The target was a methyl-accepting chemotaxis protein from Nostoc, possibly a single domain of it.

Target sequence: MIEARKRPSKPFGRQAITQHLQSAMMRRSANSAIFLSYSREGLAQEIGDWAEGVSESGYWIATTHPFLIIAIRFLVIQQKLNKLRAFESELDVTAVEQQIQQIRTALGRIRTIELLQKCFMV

Starting nanobody, numbered sequentially along the chain: QVQLVESGGGLVQVGGSLRLSCVVSGSIDAILYIGWYRQAPGKRREMVADIYATTNIRYAGSVKGRFTISRDNAKKTSYLQMNNVKPEDTGVYYCRLINFSDYWGQGTQVTVSS

The two are predicted to dock like this:
């Protein structure tokens, strides 16, 4: 499930995102959500361009358009990990935890590359 | 940092009742998965009851109809109401929270005496 914002009057922080996505997930019987802002300015500084959270109904990612496909992959893997922890053995969990950590590492490298590109373009 | 603290354990007579509490503290947005597990001496830790995404409640077959799991989202607390307890319910009871990480409490001892 994706909630998109084009022109928010105020930047969205964690509490507002959690409340909005909880209501939307309940209404649509969804267990994962993406809060998508078309601009970085629609997200509060505590969010940046990527934040991970939970509501009572499921996992959410708050992000901007360049990271949308990565957010979808993250949520699919995170749901698998949750099921493995609740229902399956510790060995199965370790492999999936590594997949999540690989995504987090890749996001960190992408942000570093973007920062370097901005420095070189000045 | 997330911490889970169980309370309410102790000695209870066969057929009696006991209520366990698990308070979740620290930096979390909400509770997605909360569960109660138990471990008897010489046995593996087993699920007793859990709640996933507000609407999905499970019970182990051995406790169904006798135990009730609940939660209070405002207080970030889960409860396990144990009724009609049996000697096989003796063990250490653990609270478990799963969001992005897997968190366990330190456990509370429940001892069922005849």
């Amino acid at each position: 499930m994706i909630e998109a914002r084009k022109r928010p009057s105020k930047p969205f922080g964690r509490q507002a995102i959690t409340q909005h996505l909880q209501s939307a997930m309940m209404r649509r019987s969804a267990n994962s959500a993406i809060f998508l802002s078309y601009s970085r300015e629609g997200l509060a500084q505590e969010i940046g361009d990527w934040a991970e959270g939970v509501s009572e109904s499921g996992y959410w990612i708050a992000t901007t358009h360049p990271f949308l496909i990565i957010a979808i992959r993250f949520l699919v893997i995170q749901q698998k990990l949750n099921k493995l922890r609740a229902f399956e053995s510790e060995l199965d969990v370790t492999a999936v935890e590594q997949q999540i950590q690989q995504i987090r590492t890749a996001l960190g490298r992408i942000r570093t590359i973007e920062l370097l590109q901005k420095c070189f373009m000045v | 940092q997330v911490q889970l603290v169980e309370s309410g354990g102790g000695l209870v007579q066969v057929g009696g009742s006991l209520r366990l509490s698990c308070v979740v503290s620290g930096s979390i947005d909400a509770i997605l998965y909360i569960g109660w597990y138990r471990q008897a001496p010489g046995k593996r830790r087993e699920m007793v009851a859990d709640i996933y995404a507000t609407t999905n409640i499970r019970y182990a077959g051995s406790v169904k109809g006798r135990f009730t799991i609940s939660r209070d989202n405002a207080k970030k607390t889960s409860y396990l109401q144990m009724n009609n307890v049996k000697p096989e319910d003796t063990g250490v009871y653990y609270c478990r929270l799963i969001n992005f990480s897997d968190y366990w409490g330190q456990g509370t001892q429940v001892t069922v005496s005849s």

All structures and outcomes here were computed, and none was measured.

The first variant, D29N/A30P, altered CDR1. The binder's D29 formed a salt bridge with target R14 and a hydrogen bond to the backbone of target V54, while A30 rested against target S55 and E56. Set against the starting design, the initial incumbent, its predicted affinity came out far behind. It could not be placed reliably on the target. Asparagine removes the charge and proline constrains the loop, and either could have been responsible.

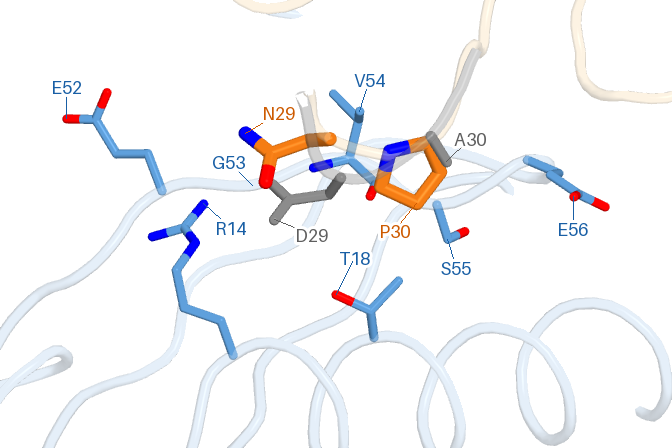
D29N/A30P laid onto the earlier pose near target R14, V54 and E56, with old side chains gray, new ones orange and target residues blue. Only one of the repeated predictions is pictured each time, with dashes for its possible hydrogen bonds; some don't hold up in repeat predictions, and the text doesn't count them.

A30V/L32V changed A30 together with L32, which lay against target S57, G58 and Y59. The model expected binding to fall sharply. No dependable pose emerged. Valine may have crowded position 30 or reached less far than leucine at 32.

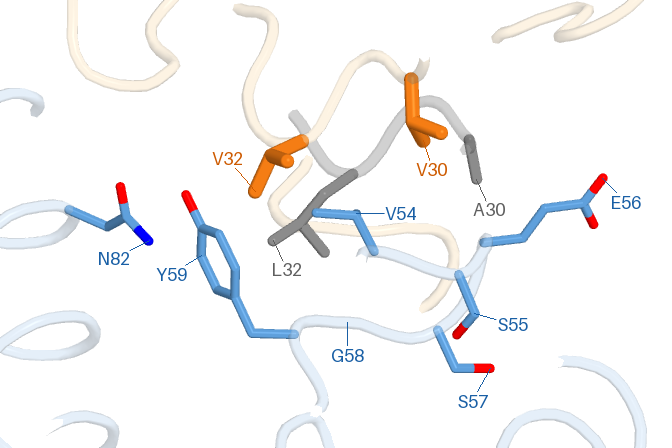
A30V/L32V with target residues V54 through Y59.

R58V/F100S replaced CDR2's R58, which touched target F87, and CDR3's F100. That ring sat among target E52, G53, V54, Y59, F74 and Q78, with its backbone hydrogen-bonded to target R85. Compared with the incumbent, the variant was predicted to bind much more weakly. Its position was unresolved. Serine would leave the ring's pocket mostly empty, a plausible cause, although R58V could also have contributed.

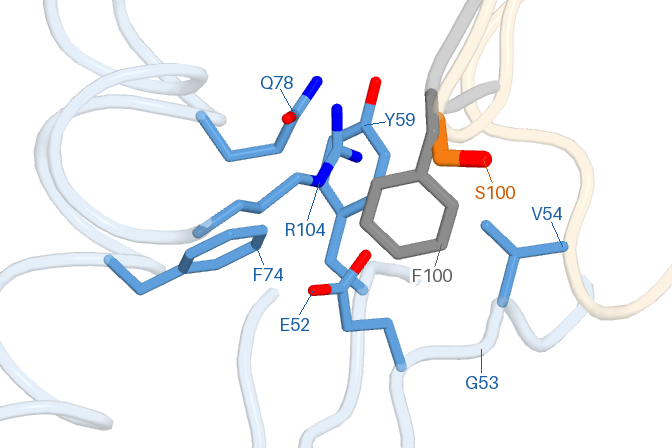
F100S laid onto the earlier pose near target V54, Y59, F74 and Q78.

D29S/Y52F changed the partner of target R14 and the CDR2 tyrosine that hydrogen-bonded to target Q79. It yielded a binder predicted to grip far less firmly than the incumbent. The model settled on no arrangement. Serine cannot form a salt bridge and phenylalanine lacks the hydroxyl, so two polar interactions were at risk together.

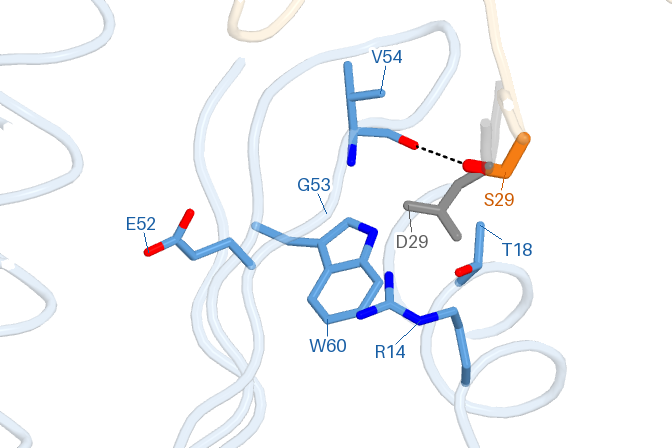
D29S with target R14, T18 and V54.

D29Q/F100Y altered both the aspartate at target R14 and the ring beside target Y59 and F74. With these substitutions, modelled binding appeared greatly diminished. No trustworthy complex was obtained. Tyrosine preserves the ring, whereas glutamine is neutral and longer than aspartate, which made position 29 the likelier source of trouble.

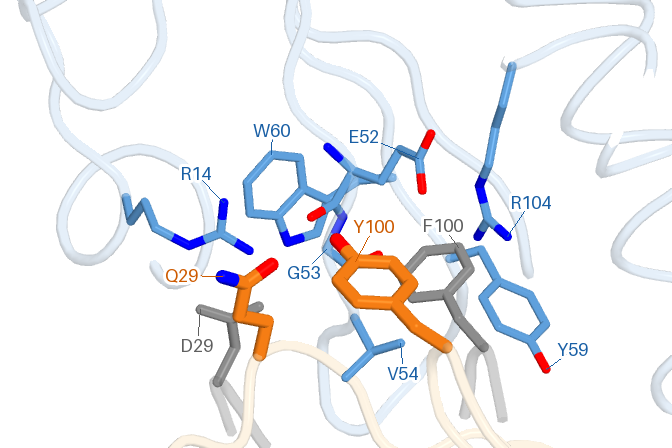
D29Q/F100Y laid onto the earlier pose near target R14, G53, Y59 and W60.

A30G/F100G removed the methyl group next to target S55 and E56 and the ring next to target F74. Predicted affinity came out far behind the incumbent's. The binding mode was uncertain. Glycines would strip away contact surface and could loosen both loops.

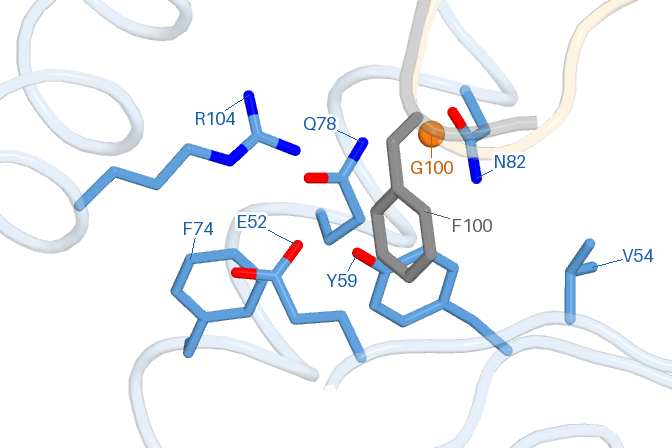
F100G with target V54, Y59, F74 and Q78.

A30T/S101W changed the alanine beside target S55 and E56, along with CDR3's S101, which only grazed target R85. Here the model expected a steep fall in binding. It found no convincing placement. Both side chains grew, so crowding was possible, but no contacts were available to confirm it.

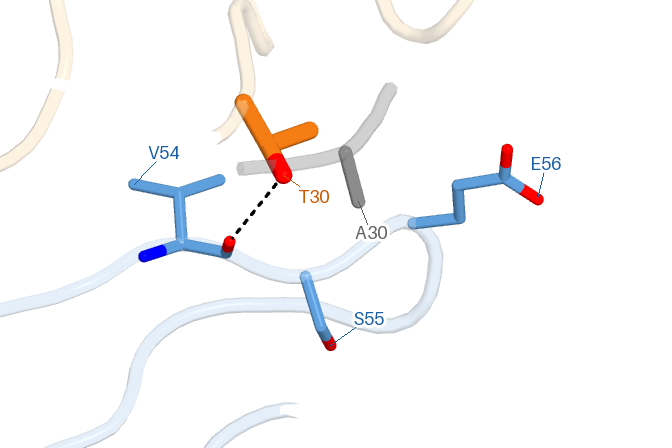
A30T with target V54, S55 and E56.

D29N/I31G revisited the salt bridge to target R14 and changed CDR1's I31, which made only glancing contact with target S55 and E56. This variant was predicted to bind much more weakly than the incumbent. Its pose was undetermined. Every variant that neutralized D29 had now lost heavily, suggesting that the charge mattered, though each carried a second substitution.

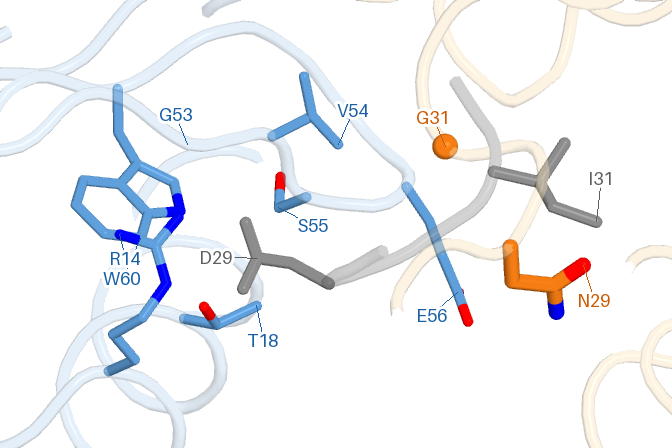
D29N/I31G laid onto the earlier pose near target R14, S55 and E56.

L32E/S101E put acids in place of the leucine against target G58 and Y59 and the serine at the edge of target R85. The resulting binder had a far looser predicted grip. It had no well-defined position. E101 might in principle have paired with target R85, but placing a charge on the leucine's largely nonpolar patch was probably costly.

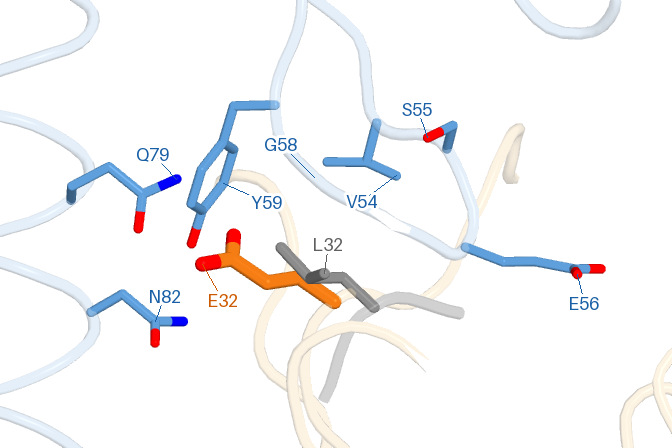
L32E laid onto the earlier pose near target V54, G58 and Y59.

Y52W/N99Q replaced the tyrosine bonded to target Q79 and CDR3's N99, which touched target V54 and made a backbone hydrogen bond to target Y59. In their presence, predicted binding appeared enhanced, and the variant became the incumbent. W52 hydrogen-bonded to target N82 and lay against N82, K83 and F87, while Q99 kept the asparagine's contacts. Elsewhere, framework R44 gained a salt bridge to target E90, and D29 lost its packing against target V54. The broader indole, with its NH donor, plausibly suited this partly polar helical surface, but neither substitution was tested alone. Both were carried forward.

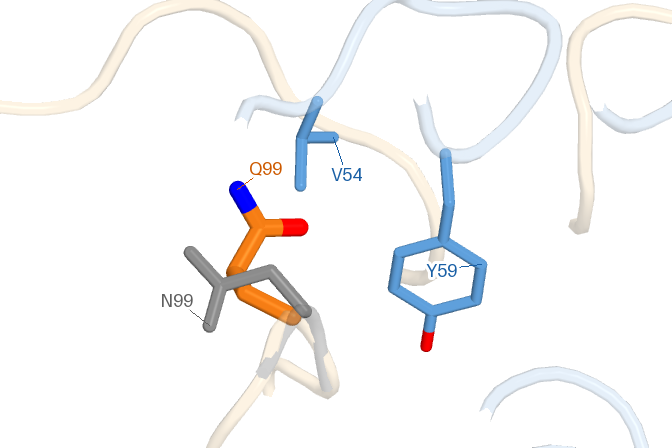
N99Q with target V54 and Y59.

A30L/A53V changed two alanines, one against target S55 and E56 and the other, in CDR2, against target S57. Set against the new incumbent, predicted affinity came out far behind. The variant could not be positioned with confidence. Both sites faced the same short stretch of target, which may have left little room for branched side chains.

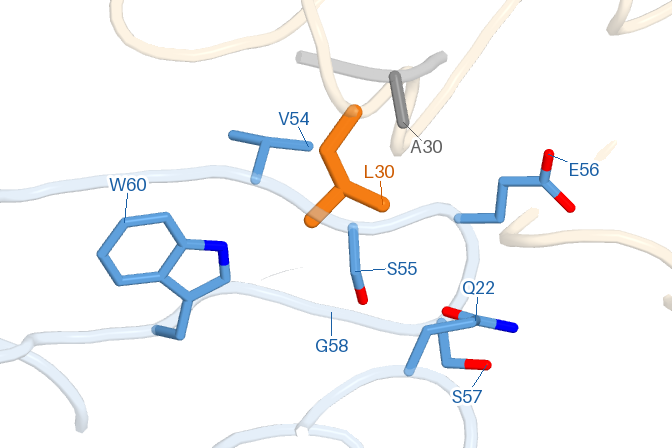
A30L laid onto the earlier pose near target S55, E56 and S57.

R58L/Q99L replaced R58, which now hydrogen-bonded to the backbone of target A86 as well as touching F87, and Q99, which met target V54 and Y59. The model expected binding to drop substantially. No reliable structure resulted. Leucine could not replace the arginine's hydrogen bond, whereas the backbone bond at 99 needed no particular side chain, so R58L was the more readily explained liability.

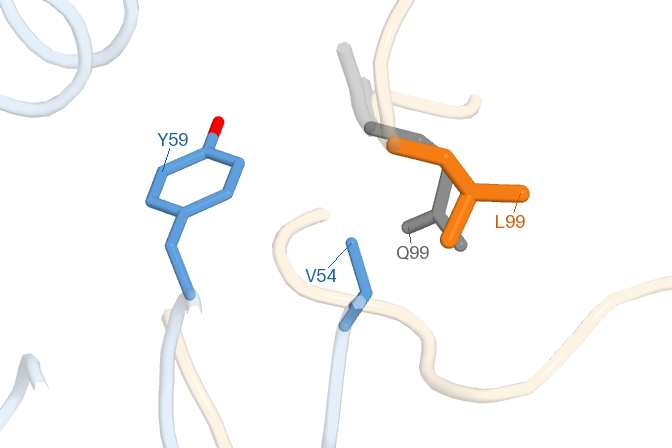
Q99L laid onto the earlier pose near target V54 and Y59.

A53T/R96Y changed the alanine at target S57 and the CDR3 arginine that hydrogen-bonded to the backbone of target R85. Versus the incumbent, the variant was predicted to bind far more weakly. Its orientation remained unclear. Tyrosine might not reach that backbone as the flexible arginine did, and threonine again added bulk at 53.

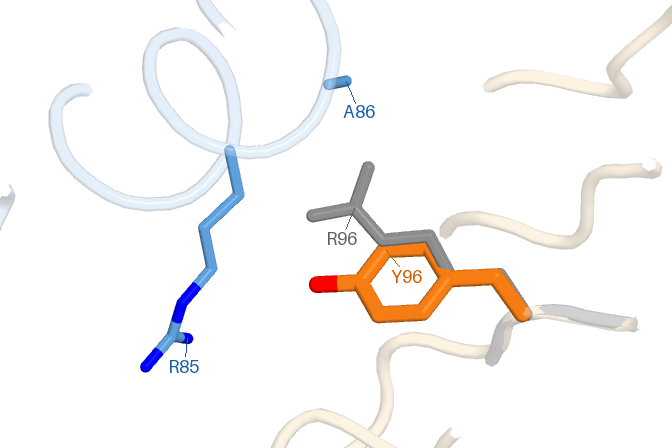
R96Y laid onto the earlier pose near target R85 and A86.

L32H/R96Y altered the leucine, now lying against target V54, G58 and Y59, and the arginine bonded to target R85. It produced a binder modelled to hold the target much less firmly. The nanobody adopted a different pose, with H32 against target V76 and Y96 against target I69. Disturbing two separate attachment points may have made the original arrangement unfavorable.

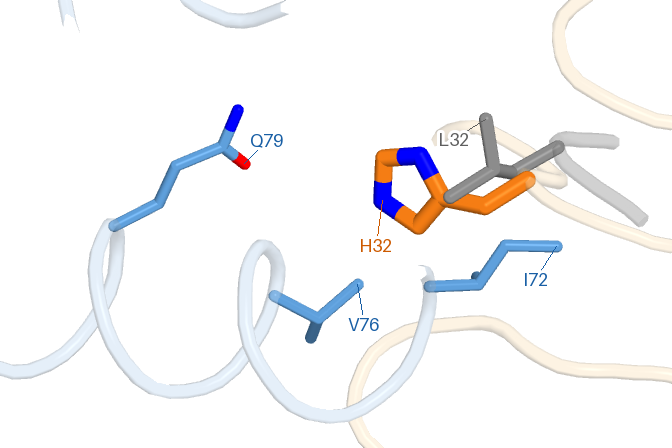
L32H with target I72, V76 and Q79, the old binder laid onto the new pose.

A30V/L32R changed the two CDR1 residues that together spanned target V54, S55, E56, G58 and Y59. Computed binding appeared severely diminished. No credible pose was found. Shorter, acidic, aromatic and basic replacements for L32 had all now appeared in losing pairs, consistent with a site that preferred leucine's shape and nonpolar character.

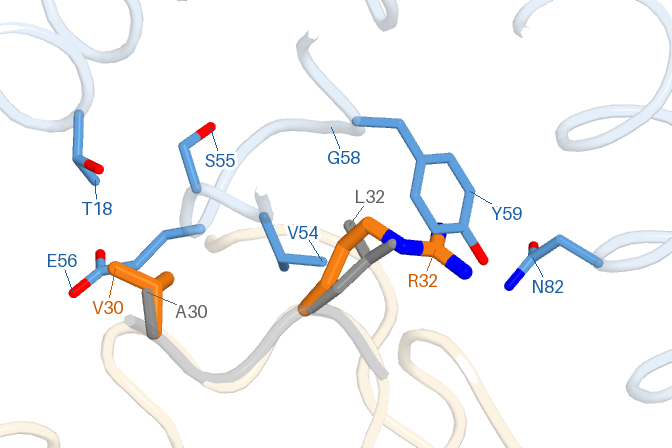
A30V/L32R laid onto the earlier pose near target V54, E56 and Y59.

A30K/I31L changed the alanine resting on target S55 and E56 and the isoleucine that brushed them. Predicted affinity came out far behind the incumbent's. The complex was too uncertain to interpret. Lysine offered a charge complementary to target E56, yet the pair fared poorly like all others altering A30, perhaps because alanine best suited both the space and the loop's shape.

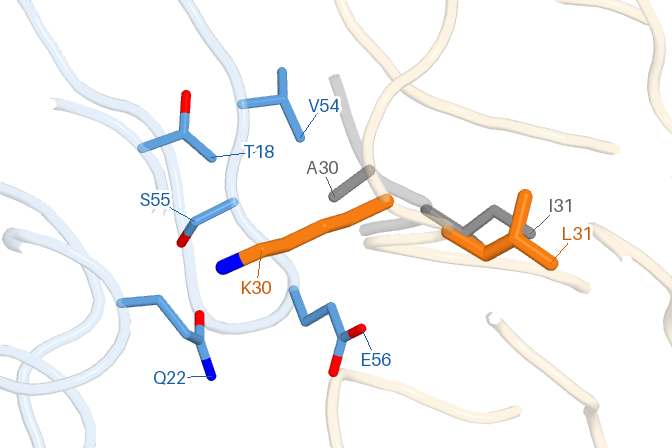
A30K/I31L laid onto the earlier pose near target V54, S55 and E56.

Y33R/F100Y replaced CDR1's Y33, which touched target A86, and the phenylalanine in the pocket around target Y59 and F74. The model expected binding to rise, and the variant became the incumbent, with both substitutions carried forward. R33 kept the contact with target A86 and hydrogen-bonded to target N82. Y100 retained all the phenylalanine's contacts and added hydrogen bonds to the backbone of target G53 and W60. D29 regained its packing against target V54, and W52 picked up target N31 but left F87, while the R44 salt bridge to target E90 disappeared. Adding hydrogen bonds without sacrificing the ring probably helped, though the credit could not be divided. The result also pointed to D29Q as the problem in the earlier D29Q/F100Y variant, although the rest of the binder had changed since.

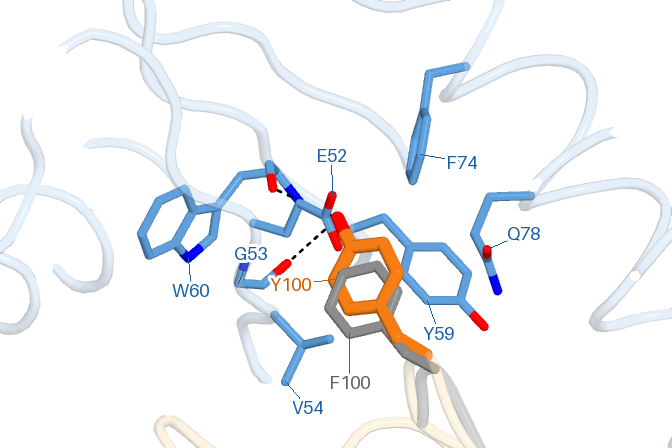
F100Y with target G53, Y59, W60 and F74.

I31F/R33P changed the isoleucine at the fringe of target S55 and E56 and the arginine contacting target N82 and A86. Relative to the incumbent, it was predicted to bind much more weakly. The model gave no secure placement. Proline would forfeit the hydrogen bond and might distort CDR1, and the added bulk at 31 could not be excluded as a cause.

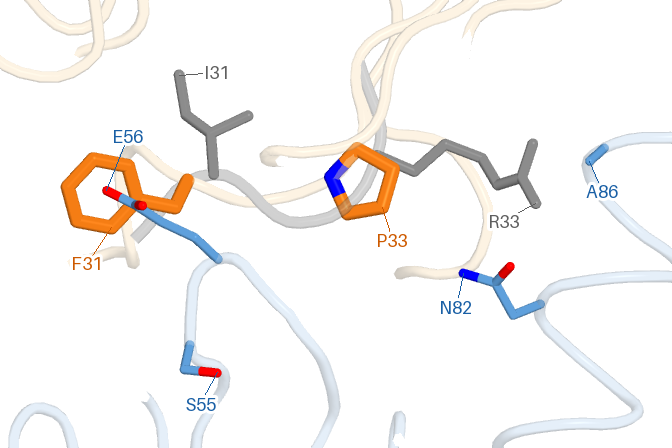
I31F/R33P laid onto the earlier pose near target S55, E56, N82 and A86.

The best design overall was Y33R/Y52W/N99Q/F100Y. Its predicted binding was far better than that of the start, with moderate confidence in the modelled interface.

Final sequence: QVQLVESGGGLVQVGGSLRLSCVVSGSIDAILRIGWYRQAPGKRREMVADIWATTNIRYAGSVKGRFTISRDNAKKTSYLQMNNVKPEDTGVYYCRLIQYSDYWGQGTQVTVSS

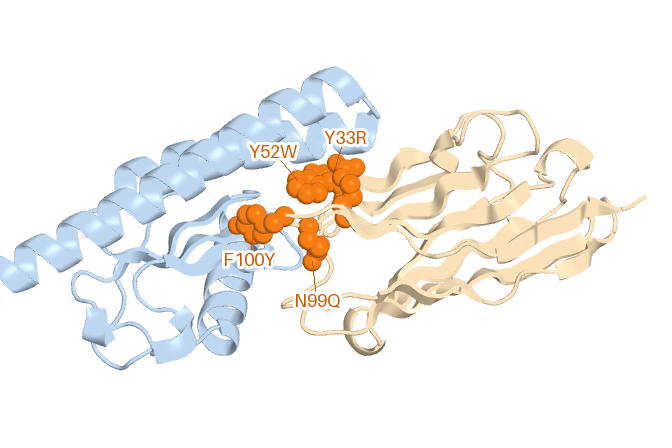
The whole final complex, with the target pale blue, the binder pale orange and side chains that differ from the start as orange spheres.

For this target, the predictions favored an aromatic residue at binder position 100, filling the pocket around target V54, Y59, F74 and Q78, with tyrosine also bonding to the G53 and W60 backbone. Along the target's V54 to Y59 stretch, they favored alanines at binder positions 30 and 53, leucine at 32 and an amide side chain at 99, with an aspartate at 29 to pair with target R14. The target's Q79 to F87 surface suited a broad tryptophan at binder position 52 and arginines at 33, 58 and 96, whose long side chains could donate hydrogen bonds to target N82 and the A86 and R85 backbone. The predictions disfavored neutralizing D29, shrinking the ring at 100, enlarging either alanine, placing a charge at 32, giving up those arginines, and introducing proline or glycine into the contact loops. Because all substitutions came in pairs, each of these preferences remained an inference.